# Minibinder mutations against a Halomonas aminopeptidase P N-terminal domain

The binder covered a largely hydrophobic stretch of β-strands, with flanking loops and helices, on an aminopeptidase P N-terminal domain-containing protein from Halomonas sp. All structures and binding outcomes here came from computer prediction, not from experiment.

Target sequence, possibly one domain of the protein: MHPETLPRPAPITNDEYRARRRALMDRLPAGSAVLLPGAALVTRSRDSEFPFRQDSDFHYLTGFPEPEALLLLRPGREAGECVLFCQ

Starting binder, 92 residues: QRVLRAEFEFRDPRSGRERRVRVRLDRREIEIRLDDGDREIVVRIDRSELRRERNLLKEYRFPDDGRDEVLRVFRFAGSALLIQIDLDARPQ

Computed backbone of the complex, before any changes:
């Protein structure tokens, strides 16, 4: 009996990432903000093929695939409650 | 050497004052500078500390018109930092 190949799950939509961030913000204490750094590149002299791996929490909330980023979540911020800083 | 710099403002919910935050992030450290017009608070956190089992990382107390204002930085979830400003955080 051959195991069936499971279908790949559908890509997470931007609406789903937005809902994830909203759910987190709804649980924050009043007057607080979250700063979440993404993963840094690993640089070594002999590591020419080390792939970038995003921080799991950062990926869960953003789906952003690039290194050296920072997520701000601040409920009620007029200029934007969710801000992604990147290179 | 890659360094991310971020800058943003947010409004203090009690006073309505804008507070400016500057963040410097590199492979080893997160530096947060919070400026409220009168003073600047600088928090430096080694990124390796985000893996520890400690919840409260830093606490600063400073007066604001007859109340203590407390800035707290917590390890929130994995690598996240929670920054909380509480204008009436005197111990009960």
């Amino acid at each position: 009996m051959h195991p069936e190949t499971l279908p790949r799950p559908a890509p997470i939509t931007n609406d789903e990432y937005r809902a994830r961030r909203r759910a987190l913000m709804d649980r924050l204490p009043a007057g607080s903000a979250v700063l979440l750094p993404g993963a840094a590149l690993v640089t070594r002299s002999r590591d020419s093929e080390f792939p970038f791996r995003q921080d799991s929490d950062f990926h869960y909330l953003t789906g952003f695939p690039e290194p050296e980023a920072l997520l701000l979540l601040r409920p009620g911020r007029e200029a934007g409650e969710c801000v992604l800083f990147c290179q | 050497q890659r360094v991310l710099r971020a800058e943003f403002e947010f409004r203090d919910p009690r006073s309505g004052r804008e507070r400016r935050v500057r963040v410097r992030l590199d492979r080893r450290e997160i530096e947060i500078r919070l400026d409220d017009g009168d003073r600047e608070i600088v928090v430096r956190i080694d990124r390796s500390e985000l893996r520890r089992e400690r919840n409260l990382l830093k606490e600063y107390r400073f007066p604001d018109d007859g109340r203590d204002e407390v800035l707290r930085v917590f390890r929130f979830a994995g690598s996240a930092l929670l920054i909380q400003i509480d204008l009436d955080a005197r111990p009960q």

Each mutant was compared with the parent sequence, the best design up to that point. Mutations were always in the binder.

## Strands 1, 3 and 7 and nearby loops

The first mutant combined Ala6 to Tyr with Arg27 to Gln. Ala6, in strand 1, had rested on target Phe85, while the loop residue Arg27 grazed target Ala40, Leu41 and Thr43. Benchmarked against the parent sequence, the mutant ranked far lower for predicted binding and was dropped. Tyr6 gained hydrogen bonds to target Gln87 and the Glu68 backbone, but binder Leu4 lost target Ala69, Leu70 and Phe85. Gln27 stayed peripheral. The bulky ring may have crowded its neighbor, though neither mutation was tested alone.

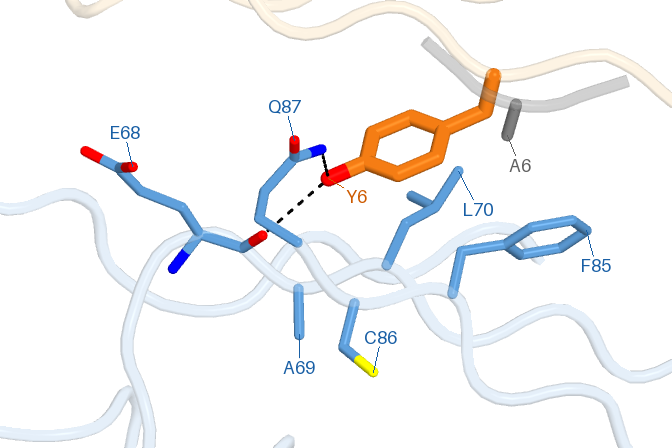
Ala6 to Tyr near target Glu68, Leu70, Phe85 and Gln87, with the old side chain gray, the new one orange and target residues blue. Here and below, any dashes link polar atoms that lie close in one sampled model; the discussion ignores those that don't recur across predictions.

Ser79 to Asn came with Ala80 to Met. Ser79, in a loop, had hydrogen-bonded to target Asp55, and Ala80, in strand 7, had touched target Leu36. Introduced together, they produced a predicted gain in binding, and this mutant became the parent sequence. Asn79 kept the hydrogen bond, while Met80 reached target Leu24, Val34, Leu36 and Asp57. Methionine plausibly filled space that alanine left empty, but the credit belonged to the pair.

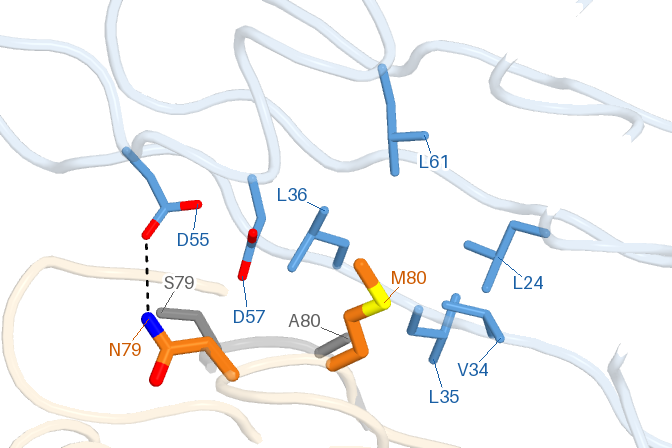
Ser79 to Asn and Ala80 to Met, with target Leu24, Val34, Leu36, Asp55 and Asp57.

Leu82, in strand 7, lay against target Pro29, Ser32 and Val34. The thing to know about Leu82 to Ile was that it left the modelled interaction about as strong, so leucine stayed. Isoleucine made only light contacts, suggesting that a close fit mattered little here.

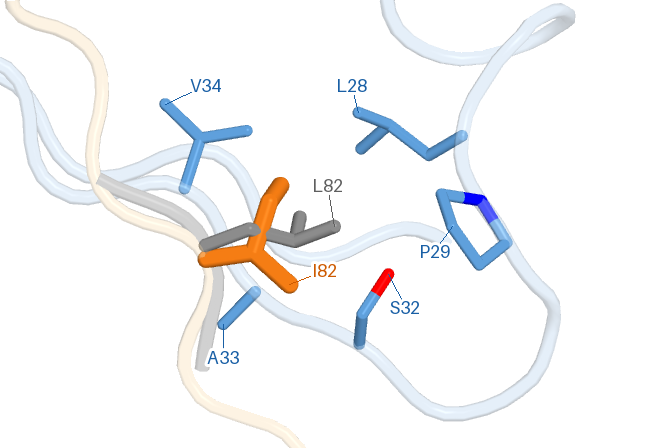
Leu82 to Ile beside target Leu28, Pro29, Ser32, Ala33 and Val34.

Ile32 to Leu altered a strand 3 residue that brushed target Leu35. With this mutation, binding was predicted to be poorer, and it was not kept. Leucine brushed the same residue, so the contacts offered no explanation.

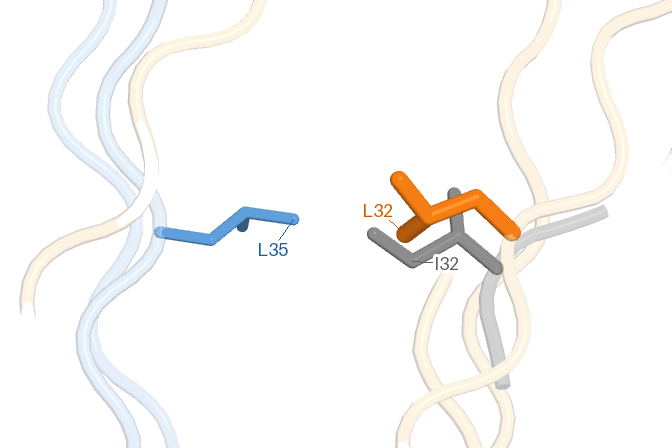
Ile32 to Leu next to target Leu35.

Gln84 to Ile changed the end of strand 7, which lightly touched target Pro29 through Ser32. As far as predicted binding went, it was detrimental and was discarded. Isoleucine skimmed only Pro29 and Ser32, and binder Phe76 lost target Leu28. A polar side chain may have suited this edge better.

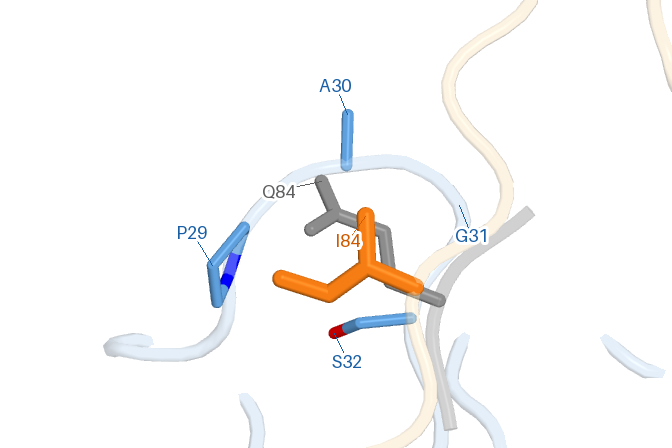
Gln84 to Ile beside target Pro29, Ala30, Gly31 and Ser32.

## The face over target Leu35, Pro37 and Phe85

Leu4 to Glu put a charge in strand 1, where leucine had contacted target Glu68, Ala69, Leu70, Phe85 and Cys86. Versus the parent sequence, the mutant was predicted to be about as good a binder, and it was not adopted. Glu4 made only glancing contacts. Binder Ala6 and Phe8 gained target Leu70 and Ala33, respectively, perhaps offsetting packing lost elsewhere on the sheet.

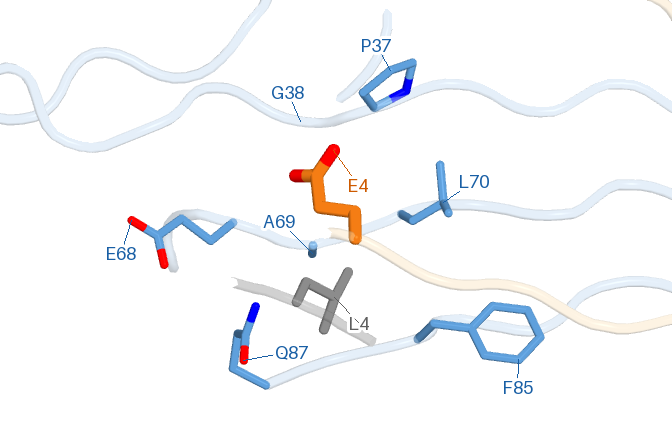
Leu4 to Glu among target Pro37, Glu68, Ala69, Leu70 and Phe85.

Phe8 to Glu was paired with Arg47 to Met. Phe8, in strand 1, had nestled among target Leu35, Leu72 and Phe85. Arg47, in the helix, had leaned on target Pro37 and hydrogen-bonded to the Gly38 backbone. Set against the parent sequence, the mutant ranked far lower in predicted binding and was dropped. Glu8 formed a salt bridge with target Arg77, and Met47 had no lasting contact. The new ion pair apparently could not make up for the combined losses.

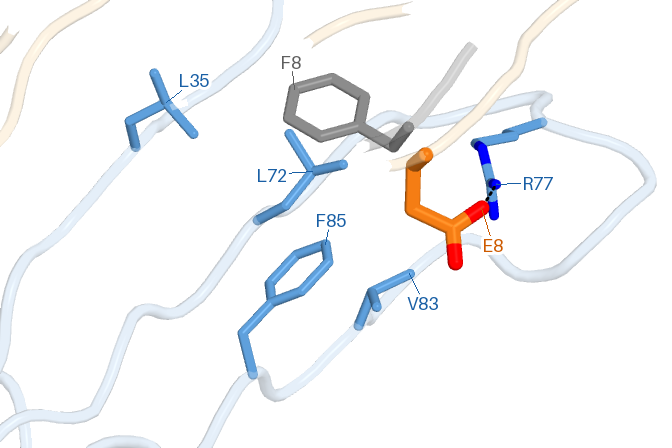
Phe8 to Glu, with target Leu35, Leu72, Arg77 and Phe85.

Ile83, in strand 7, made a backbone hydrogen bond with target Ala33 and touched target Leu35. Introduced into the parent sequence, Ile83 to Leu produced a gain in computed binding and was carried forward. Leucine kept the hydrogen bond but lost the Leu35 contact, which left the gain unexplained.

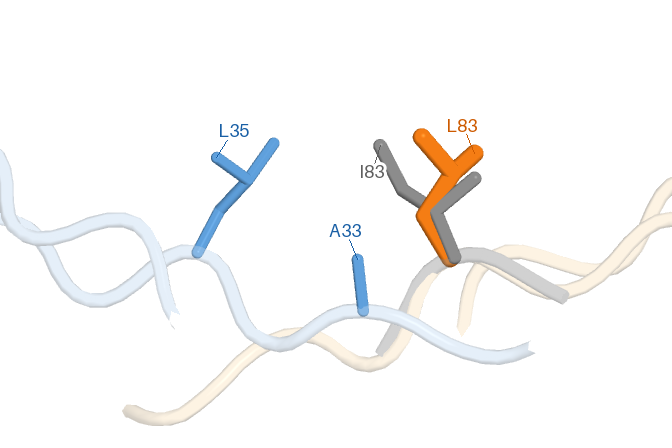
Ile83 to Leu beside target Ala33 and Leu35.

Leu25, in strand 2, sat on target Pro37. The point about Leu25 to Met was that it weakened the predicted interaction, so leucine remained. Methionine touched both Pro37 and target Leu70, but its flexibility may have cost more than the extra reach returned.

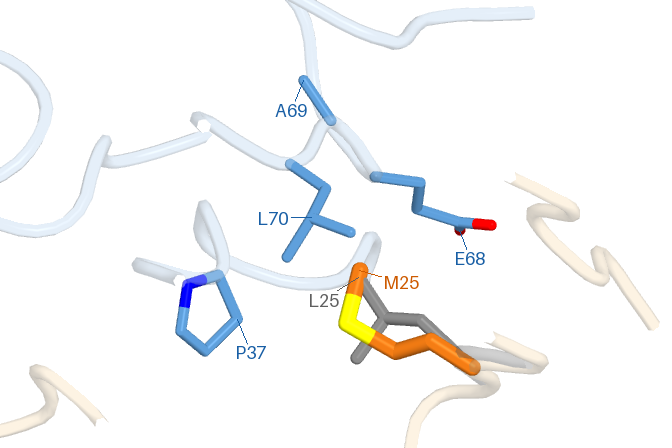
Leu25 to Met near target Pro37 and Leu70.

## The rim and strands 1, 2 and 4

Glu9 to Gly removed a strand 1 side chain that formed a salt bridge with target Arg77. Once it was made, binding was expected to be poorer, and glutamate stayed. Glycine held Arg77 only through a backbone hydrogen bond, and binder Phe10 and Gln84 both lost target Ser32. The missing charge and a looser strand were both plausible causes.

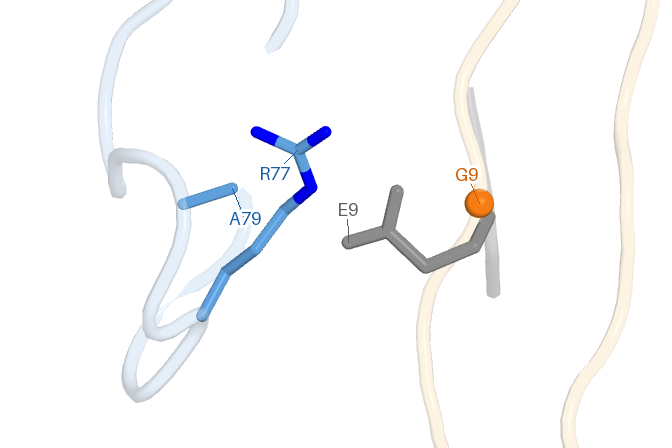
Glu9 to Gly near target Arg77 and Ala79.

Leu25 to Met returned alongside Val43 to Ile. Leu25 had rested on target Pro37, whereas Val43, in strand 4, had no consistent target contact. For predicted binding, the pair was detrimental and was set aside. Met25 again added target Leu70, Ile43 stayed out of contact, and binder Gln84 lost target Ser32. The methionine was the likelier cause, given its result alone.

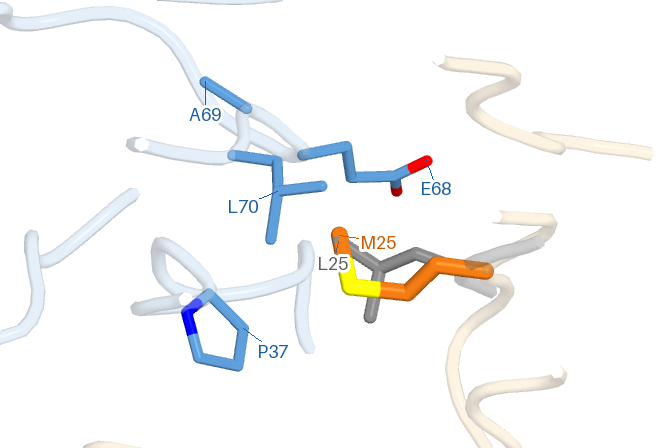
Leu25 to Met, with target Pro37, Glu68, Ala69 and Leu70.

Leu4 to Lys replaced the leucine lying on target Ala69, Leu70, Phe85 and Cys86. Versus the parent sequence, this mutant was predicted to be a much weaker binder and was dropped. Lysine contacted target Glu68 and Gln87 instead, and binder Ile30 lost target Pro37. Since glutamate had been tolerated in an earlier parent, losing leucine was probably not the whole reason; the sheet may have adjusted less well around lysine.

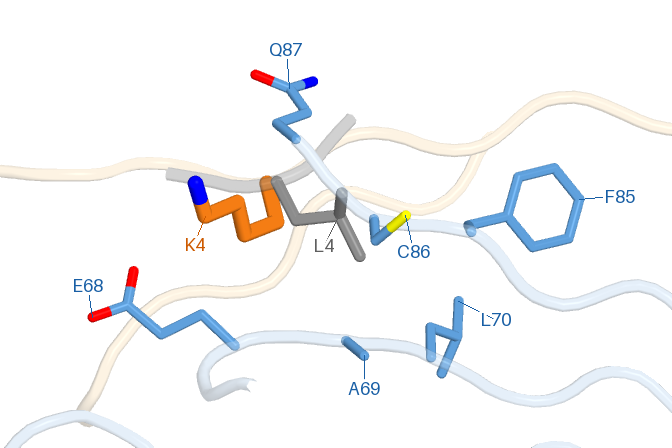
Lys replacing Leu4 among target Glu68, Leu70, Phe85, Cys86 and Gln87.

Asn79 to Leu was combined with Leu83 to Met. Asn79 had hydrogen-bonded to target Asp55, and the Leu83 backbone to target Ala33. Benchmarked against the parent sequence, the mutant ranked far lower for computed binding and was not kept. Met83 preserved the backbone bond, but Leu79 only grazed target Leu36 and Asp57, and binder Met80 lost Asp57. Removing a hydrogen-bond donor beside two aspartates was a plausible cause, though it was not isolated.

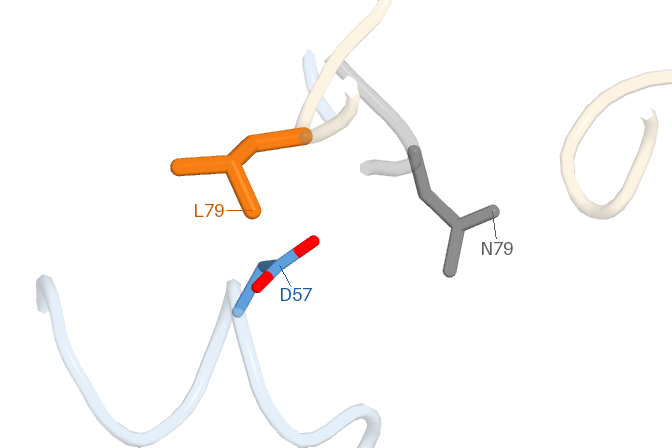
Asn79 to Leu near target Asp57, with the old binder overlaid on the new pose.

Pro13, in the loop after strand 1, just reached target Arg74. Introduced into the parent sequence, Pro13 to Asp produced essentially no net change in predicted binding, so proline stayed. Aspartate formed a salt bridge with Arg74, but ion pairs at a rim often add little because water competes for both partners.

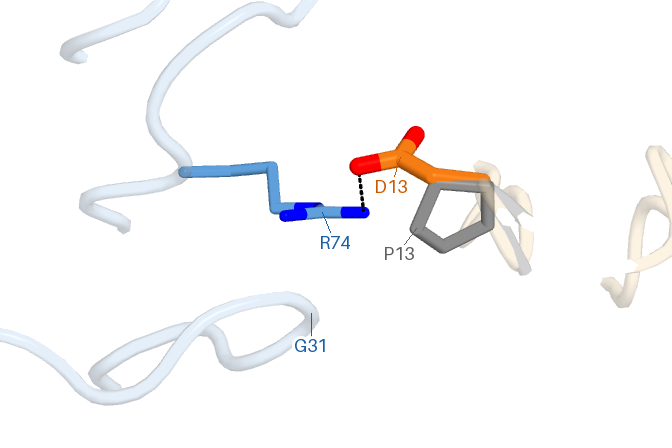
Pro13 to Asp beside target Gly31 and Arg74.

## Along target Leu24 to Gly38

Ile32 to Leu was tried again, now in the parent sequence carrying Leu83, where Ile32 sat against target Leu35. The thing to note was that it weakened the modelled interaction, and it was again left out. Leucine kept that contact, while binder Gln84 lost target Ser32. Isoleucine's β-branched shape may have supported the strand better in both backgrounds.

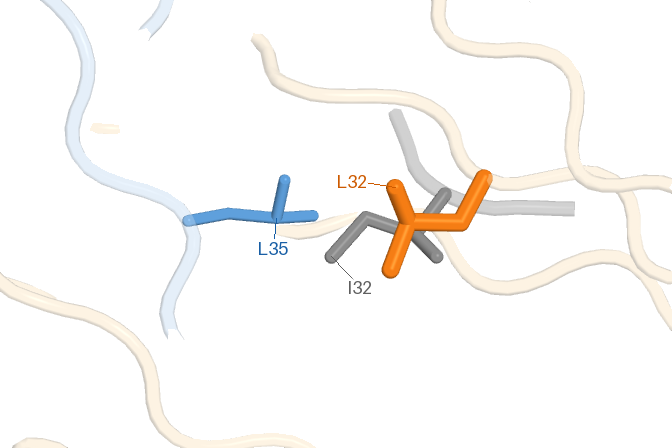
Leucine replacing Ile32 against target Leu35.

Phe10 to Tyr and Phe76 to Trp enlarged two aromatics. Phe10, in strand 1, had touched target Ser32 and Arg74, and Phe76, in strand 6, target Leu24 and Leu28. With both made, binding was predicted to be poorer, and neither was kept. Tyr10 hydrogen-bonded to the target Gly31 backbone, while Trp76 traded target Leu24 for Pro29. Either larger ring may have fitted less well.

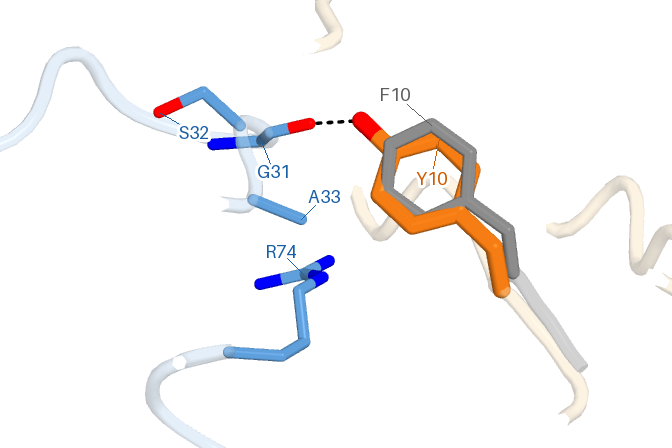
Phe10 to Tyr, with target Gly31, Ser32, Ala33 and Arg74.

Arg47 to Gly and Gln84 to Ala shortened two side chains. Arg47 had engaged target Pro37 and the Gly38 backbone, and Gln84 had touched target Ser32. As far as predicted binding went, the pair was strongly detrimental and was dropped. Gly47 had no stable contact, Ala84 only skimmed target Gly31 and Ser32, and binder Ile30 lost target Pro37. Lost contacts and a glycine-weakened helix could both have contributed.

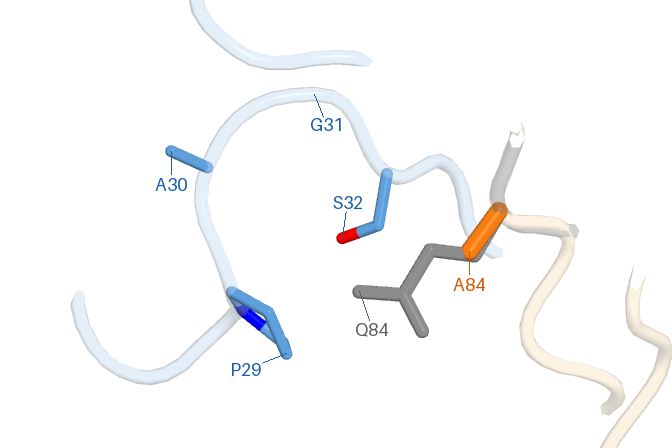
Gln84 to Ala near target Pro29, Ala30, Gly31 and Ser32.

## The interface as a whole

The best design carried Ser79 to Asn, Ala80 to Met and Ile83 to Leu. It was predicted to bind better than the starting binder, with a confidently modelled interface.

Its sequence: QRVLRAEFEFRDPRSGRERRVRVRLDRREIEIRLDDGDREIVVRIDRSELRRERNLLKEYRFPDDGRDEVLRVFRFAGNMLLLQIDLDARPQ

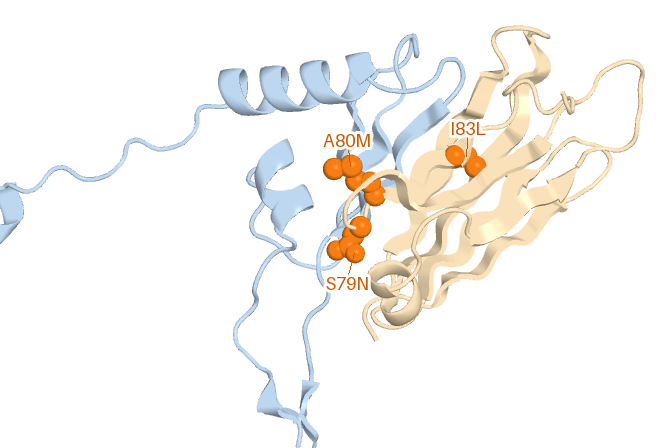
The final complex, with the target pale blue, the binder pale orange and side chains that differ from the start as orange spheres.

The predictions favored a binder that paired with the target's strand, through the backbones of binder Leu81 and Leu83 against target Leu35 and Ala33. They favored hydrophobic cover around that pairing: binder Met80 and Phe76 toward target Leu24, Phe8 and Ile32 on target Leu35, Leu25 on target Pro37, and Leu4 with a small Ala6 over target Phe85. At the rim they favored a hydrogen-bond donor at binder position 79 for target Asp55, Glu9 for target Arg77, Arg47 for the target Gly38 backbone, and Gln84 beside target Ser32. The support at binder positions 6, 8, 47, 76, 79 and 80 came only from double mutants.

The predictions argued against Lys4, Gly9, Met25, Leu32 and Ile84 in the binder and, less certainly, against larger rings at positions 6, 10 and 76. They did not favor giving up hydrophobic packing to gain a salt bridge or hydrogen bond.